# Fitting a minibinder to a GCN5 family acetyltransferase

How can a small protein cover a greasy surface while accommodating the charges around it? That is the problem posed by this site on a GCN5 family acetyltransferase from Micrococcaceae, where leucine, valine, alanine and tryptophan lie beside acidic and basic side chains. All structures and binding effects described here are computed, not measured in a laboratory.

Target sequence: MCPSEPTAPSSPAPLAGRVELLDVTEEILEKLLDVALTDAAADDVTPPLGASAGWNQERISWFRNYHRAAAAGLDGPAAEKSWAVSCGGRLAGSIRLKCTGTEPSGMPALETGLWLGRSFRGRGIGREALKLVSAVASAVGAAVLQAETTAGNTAAQALLRSAGAELAGDGVITPLTARITL

Starting minibinder: MRELTPEEVAIARAYLVYIRIPPDATEFELPAFLVDPAMPQDHGPYRYRIRRDADGRWWLLDERRA

This is the structural model for those sequences.
């Protein structure tokens, strides 16, 4: 799961409120799924699943199962935690942390991923969400936060570079990987 | 005692969700470096106590130790 914050269309309303990271409770999960289904491409939100492109029942089931499993946090069996991204009281997308192993230094290896609804892109919301989740990653002992994206996702690449990330890989055969020093 | 800034509150909320503090809790602890950049990132021994009041404002109760 990669950050996806494309260039905004002309002059949507300014950021109207504070960006907050909320727990994905059952109530929030269903509202977040509605945002994903109506305001995001399936490929931005889930891995490729099912026989068809776009949203399908396998991706919807995955979305629900993912957030429920991630409720237990990095120390739980899924080794992930997800949050809903809220801006001005409106759900805008989701951000996560995943433990992928241990760095050679002995510190935990953490990966982040983010998706925002199309209506919420290009307004600085992704950068604020990444800042908040980076603070949590530091609190759990990570020295580096990683992300993956693709060559075609120029908005995610721009977000990651603005956060000081170093990118590696070709983004075609291998994913582009980003490393953010914390 | 000082009041947390809106940015500090947003960081704190994200962390409290991660450690699963109940949403109705009015007192809790945070790693000190989340609200004080001069403090070491070693989050074990250096924690601050925080209280949130009925008006939704968050207060740092102890600025000098975890």
């Amino acid at each position: 799961m990669c950050p996806s914050e494309p260039t905004a269309p002309s002059s949507p309303a300014p950021l109207a409120g504070r960006v907050e990271l909320l727990d994905v409770t059952e109530e929030i999960l269903e509202k977040l799924l509605d945002v994903a289904l109506t305001d995001a491409a399936a490929d931005d939100v889930t891995p490729p699943l099912g026989a068809s492109a776009g949203w399908n029942q396998e991706r919807i089931s995955w979305f629900r199962n993912y957030h429920r499993a991630a409720a237990a946090g990095l120390d739980g069996p899924a080794a992930e935690k997800s949050w809903a991204v809220s801006c001005g009281g409106r759900l805008a997308g989701s951000i996560r942390l995943k433990c992928t192993g241990t760095e050679p230094s002995g510190m935990p290896a953490l990966e982040t991923g983010l998706w925002l609804g199309r209506s919420f892109r290009g307004r600085g919301i992704g950068r604020e969400a990444l800042k908040l989740v980076s603070a949590v990653a530091s609190a759990v002992g990570a020295a580096v936060l990683q992300a993956e994206t693709t060559a075609g996702n120029t908005a995610a690449q721009a977000l990651l570079r603005s956060a000081g990330a170093e990118l590696a890989g070709d983004g075609v055969i291998t994913p582009l990987t980003a490393r953010i020093t914390l | 005692m000082r009041e947390l800034t809106p940015e500090e509150v947003a960081i704190a909320r994200a962390y409290l969700v991660y450690i699963r503090i109940p949403p109705d809790a009015t007192e809790f602890e945070l790693p000190a470096f989340l609200v004080d950049p001069a403090m070491p990132q070693d989050h074990g021994p250096y924690r601050y106590r925080i209280r949130r009041d009925a008006d939704g404002r968050w207060w740092l109760l102890d600025e000098r130790r975890a």

Each mutant is built on and compared with the current lead, the best design so far, beginning with this 66-residue binder.

## 1. Y18F

What is the effect of Y18F on binding?

Prediction: Strongly positive. In the binder's first helix, Tyr18 rests against target Leu74, Lys81, Trp83, Val136 and Val140. Phe18 keeps these partners and adds target Leu97, while binder Arg20 gains a hydrogen bond to the backbone of target Ala71. Removing the hydroxyl probably suits this largely nonpolar pocket. This mutant becomes the current lead.

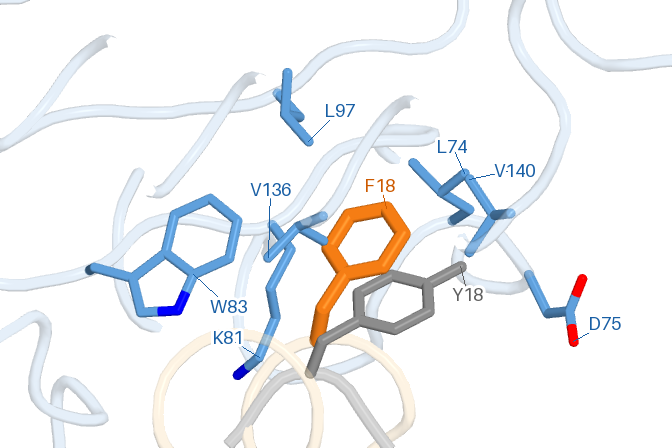
Y18F (old side chain gray, new orange) with target Leu74, Lys81, Trp83, Leu97, Val136 and Val140 (blue). Throughout, dashed lines are the polar contacts of just the one model drawn; some don't hold up in repeat predictions, and the text doesn't count them.

## 2. I11M

If I11M is the only difference from the current lead, does binding stay the same?

Prediction: No, it falls sharply. Ile11, in the same helix, meets target Leu132 and Ala135; with methionine, the binder cannot be placed reliably. A longer, more flexible chain may fit this surface poorly. Ile11 stays.

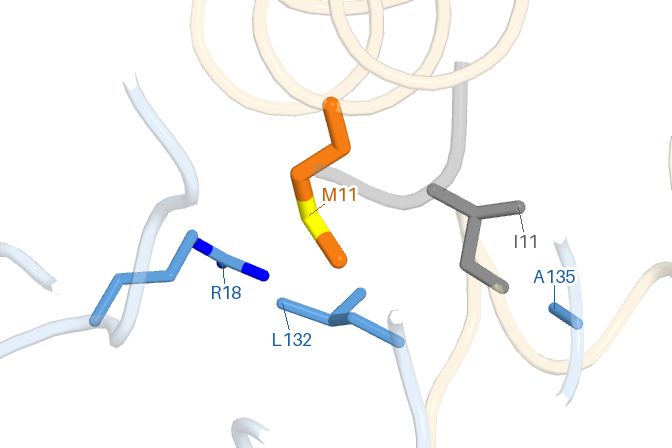
I11M with target Arg18, Leu132 and Ala135.

## 3. R13L and A14Y

With R13L and A14Y swapped in, does the binder hold on any differently?

Prediction: Yes, it loses much of its hold. In the current lead's helix, Arg13 grazes target Glu20, while Ala14 touches target Leu21 and hydrogen-bonds through its backbone to target Trp83. The mutant has no dependable bound structure. Tyrosine may crowd this close approach, but neither substitution is isolated. Both are dropped.

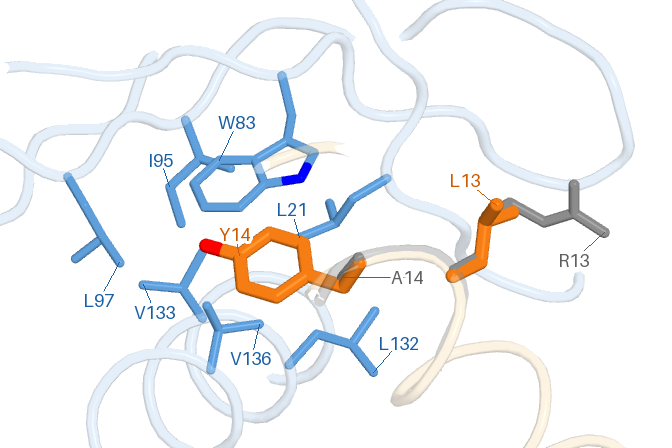
R13L and A14Y laid onto the earlier pose, with target Leu21, Trp83, Leu132 and Val136.

## 4. D42G

Does D42G improve, impair or maintain binding?

Prediction: It likely maintains it. Binder loop residue Asp42 has no lasting contact, whereas Gly42 makes a backbone hydrogen bond to target Ser138. That gain may be offset elsewhere: binder Ile11 loses target Ala135, and binder Arg20 loses its bond to target Ala71. The current lead is unchanged.

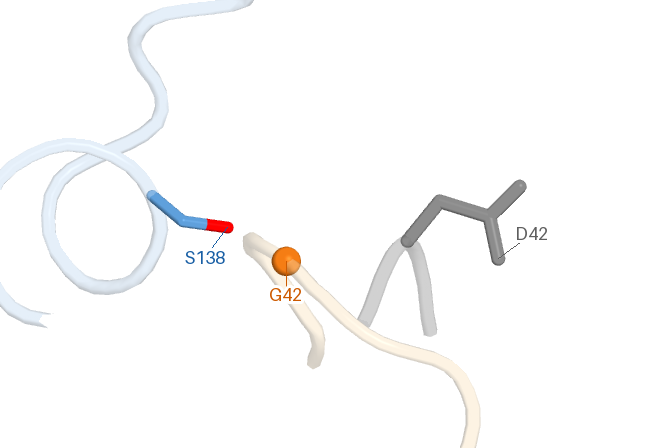
D42G with target Ser138, the old binder laid onto the new pose.

## 5. A14W

Is the A14W mutant worse at binding than the current lead?

Prediction: Yes, far worse. Binder Ala14 sits close to target Leu21 and Trp83, and with tryptophan no credible complex emerges. The bulky indole probably prevents the helix from seating. Alanine is retained.

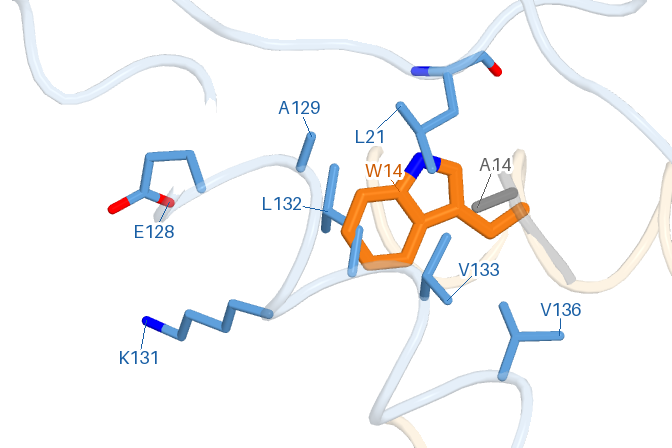
A14W laid onto the earlier pose, with target Leu21, Leu132, Val133 and Val136.

## 6. H43P

How does H43P affect binding?

Prediction: Positively. His43, in a binder loop, has no consistent partner, but Pro43 lies against target Ala139. Proline's nonpolar ring suits a methyl group and may also steady the loop. The current lead now carries Y18F and H43P.

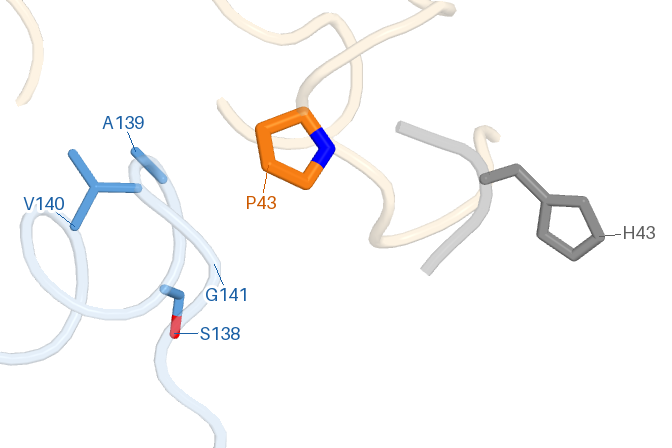
H43P with target Ser138, Ala139, Val140 and Gly141, the old binder laid onto the new pose.

## 7. P6E

With P6E as the only change, does binding remain the same?

Prediction: Yes, roughly. Near the start of the binder helix, Pro6 brushes target Arg18, and Glu6 just reaches target Leu15. One marginal contact replaces another, with no salt bridge appearing. Pro6 stays.

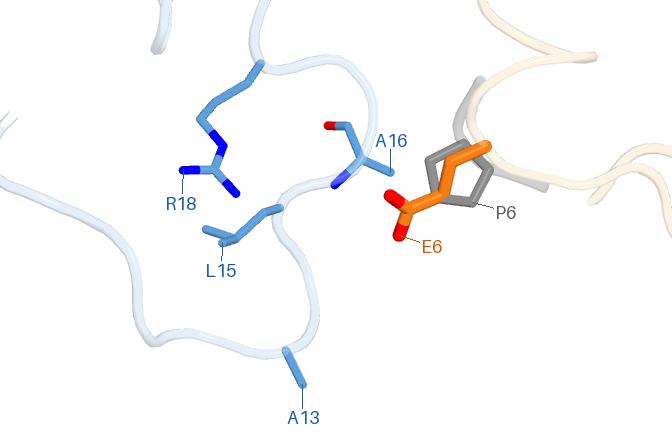
P6E with target Ala13, Leu15, Ala16 and Arg18.

## 8. A14I and F18W

Do A14I and F18W alter the binder's grip?

Prediction: Yes, it weakens greatly. Binder Ala14 and Phe18, a helical turn apart, both meet target Trp83, with Phe18 filling the nonpolar pocket. Enlarging both leaves the binder's placement uncertain. Crowding is plausible, though the blame cannot be divided. Neither is kept.

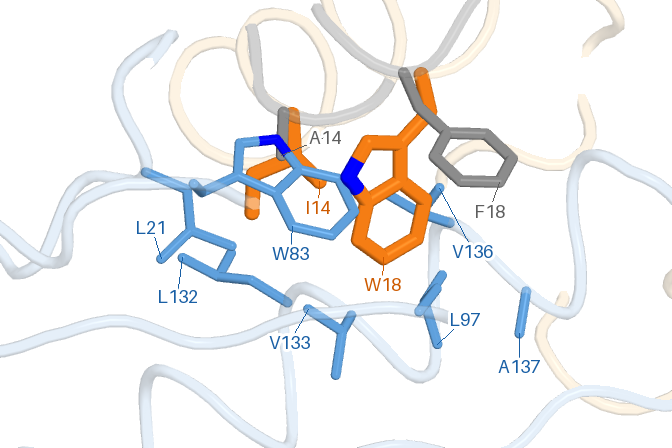
A14I and F18W laid onto the earlier pose, with target Leu21, Trp83, Leu97 and Val136.

## 9. F33R

Should F33R improve, impair or maintain binding?

Prediction: It likely impairs it. Binder loop residue Phe33 covers target Ser138 and Ala139; Arg33 instead hydrogen-bonds to that serine. Binder Tyr15 shifts from target Ala139 to Val136, and binder Ala10 and Pro43 lose target Leu132 and Ala139, respectively. The polar bond apparently cannot repay the lost packing. Phe33 stays.

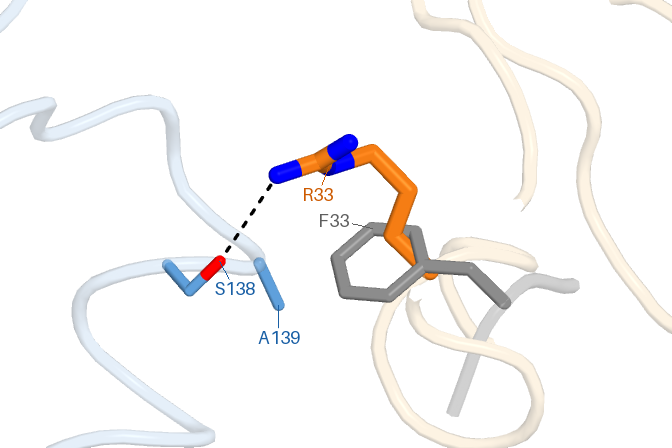
F33R with target Ser138 and Ala139.

## 10. E7P and A10S

Does the mutant with E7P and A10S bind worse than the current lead?

Prediction: No, it is about equivalent. In the binder helix, Glu7's salt bridge to target Lys131 gives way to Pro7's faint contact with target Arg18. Ser10 trades alanine's contact with target Leu132 for a hydrogen bond to target Glu20, and binder Leu34 gains target Ala135. Gains and losses may cancel. Neither substitution is adopted.

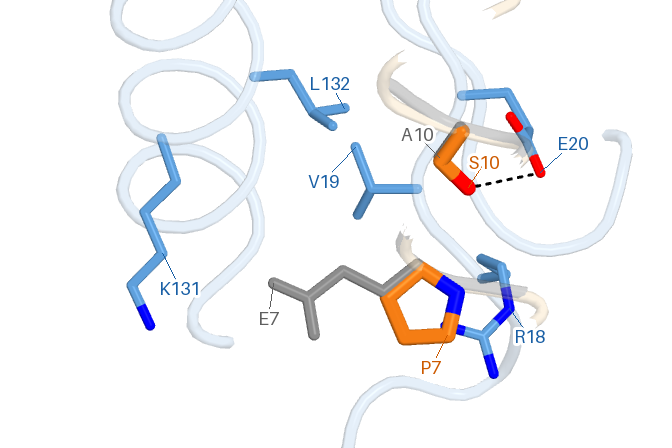
E7P and A10S with target Arg18, Glu20, Lys131 and Leu132.

## 11. A14S and V17Y

What is the combined effect of A14S and V17Y on binding?

Prediction: Strongly negative. On the current lead's helix, Ala14 meets target Leu21 and Trp83, and Val17 meets target Asp23 and Trp83. The mutant finds no convincing position. A buried serine hydroxyl, an oversized tyrosine or both could be responsible. Both are discarded.

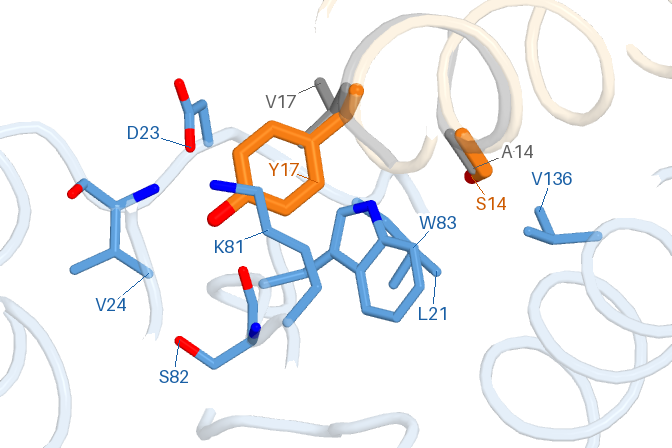
A14S and V17Y laid onto the earlier pose, with target Leu21, Asp23, Lys81 and Trp83.

## 12. T26Y

If only T26Y is introduced, is binding unchanged?

Prediction: Yes, essentially. Neither threonine nor tyrosine at this binder loop position engages the target persistently, so the added ring seems to have nothing to cover. Thr26 stays.

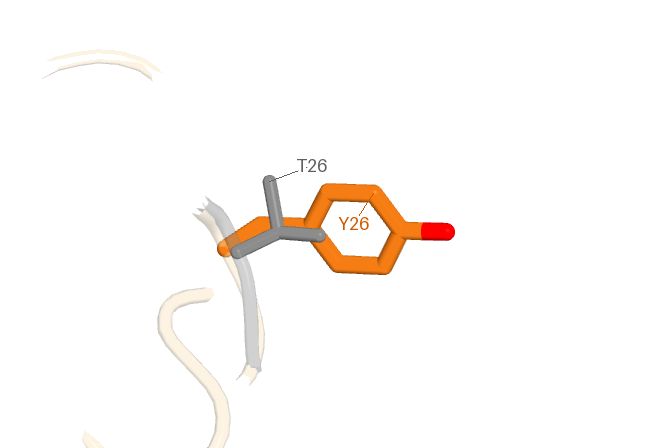
T26Y, with no target residue near enough to draw.

## 13. P43D

Does the binder hold on differently with P43D?

Prediction: Yes, less well. Binder Pro43 rests on target Ala139, whereas Asp43 only skims it and neighboring Val140. Binder Pro31 also loses target Ala139. A carboxylate probably suits this nonpolar spot less than proline's ring does. Pro43 remains.

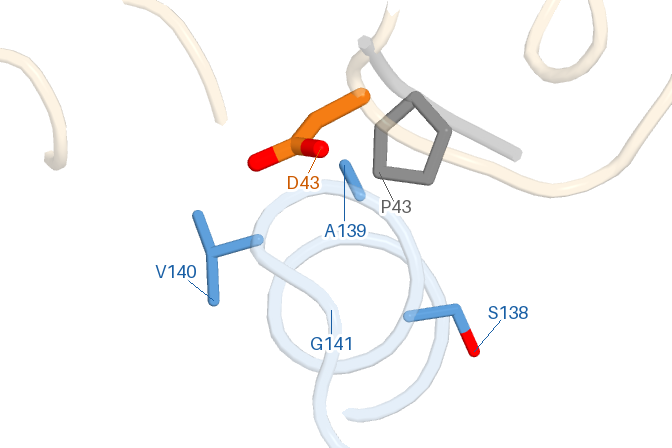
P43D with target Ser138, Ala139, Val140 and Gly141.

## 14. D42G and Y48A

Do D42G and Y48A together improve, impair or maintain binding?

Prediction: They likely improve it. Unlike Asp42, binder Gly42 lightly touches target Ser138 and Ala139. Position 48, on the binder's second strand, makes no sustained contact before or after. Binder Leu34 gains target Ala135, and binder Pro43 moves from target Ala139 to Val140.

Glycine may let the loop resettle, but D42G alone is neutral in mutant 4, which still has His43, and Y48A is never tried alone. The contacts do not settle the cause. Both substitutions join the current lead.

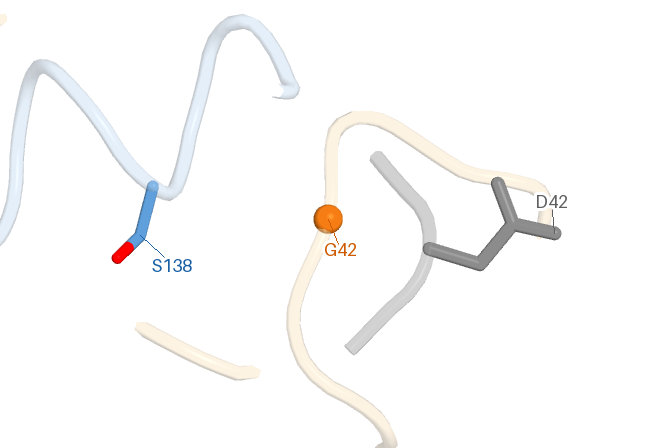
D42G with target Ser138.

## 15. L34I

Is the L34I mutant a worse binder than the current lead?

Prediction: No, it is comparable. Binder loop residue Leu34 leans on target Ala135 and Ala139, while Ile34 only grazes the latter. A new hydrogen bond from binder Gln41 to target Ser138 may compensate. Leu34 stays.

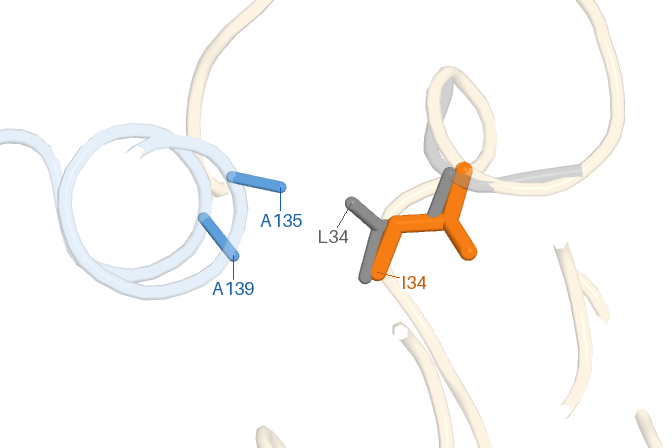
L34I with target Ala135 and Ala139.

## What this target wants

The best design overall is mutant 14, carrying Y18F, D42G, H43P and Y48A. It has a confidently modelled interface and is predicted to bind far better than the start.

Final sequence: MRELTPEEVAIARAYLVFIRIPPDATEFELPAFLVDPAMPQGPGPYRARIRRDADGRWWLLDERRA

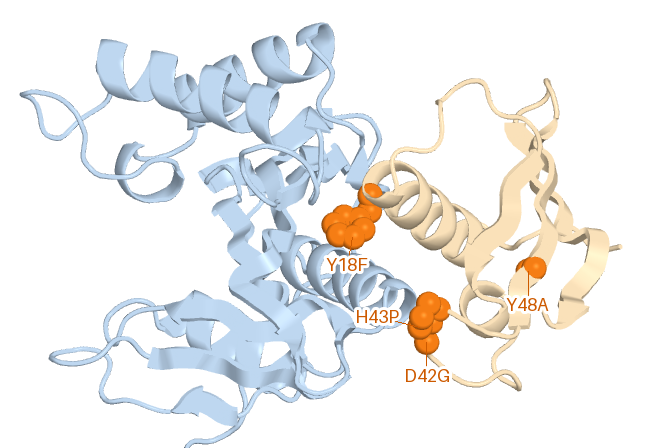
The final complex, with the target pale blue, the binder pale orange and side chains that differ from the start as orange spheres.

The predictions favor a binder helix with a closely fitted nonpolar face: branched Ile11 against target Leu132 and Ala135, small Ala14 and compact Val17 beside target Trp83, and Phe18 reaching target Leu97. In the binder's loops, they favor aromatic Phe33 and rigid Pro43 over the target stretch from Ser138 to Gly141, with Gly42 and Ala48 supported only as a pair.

The substitutions tried at binder positions 6, 7, 10, 26 and 34 make little predicted difference. The models argue against methionine at 11, bulk at 14, a hydroxyl on the ring at 18, and charged replacements such as Arg33 or Asp43.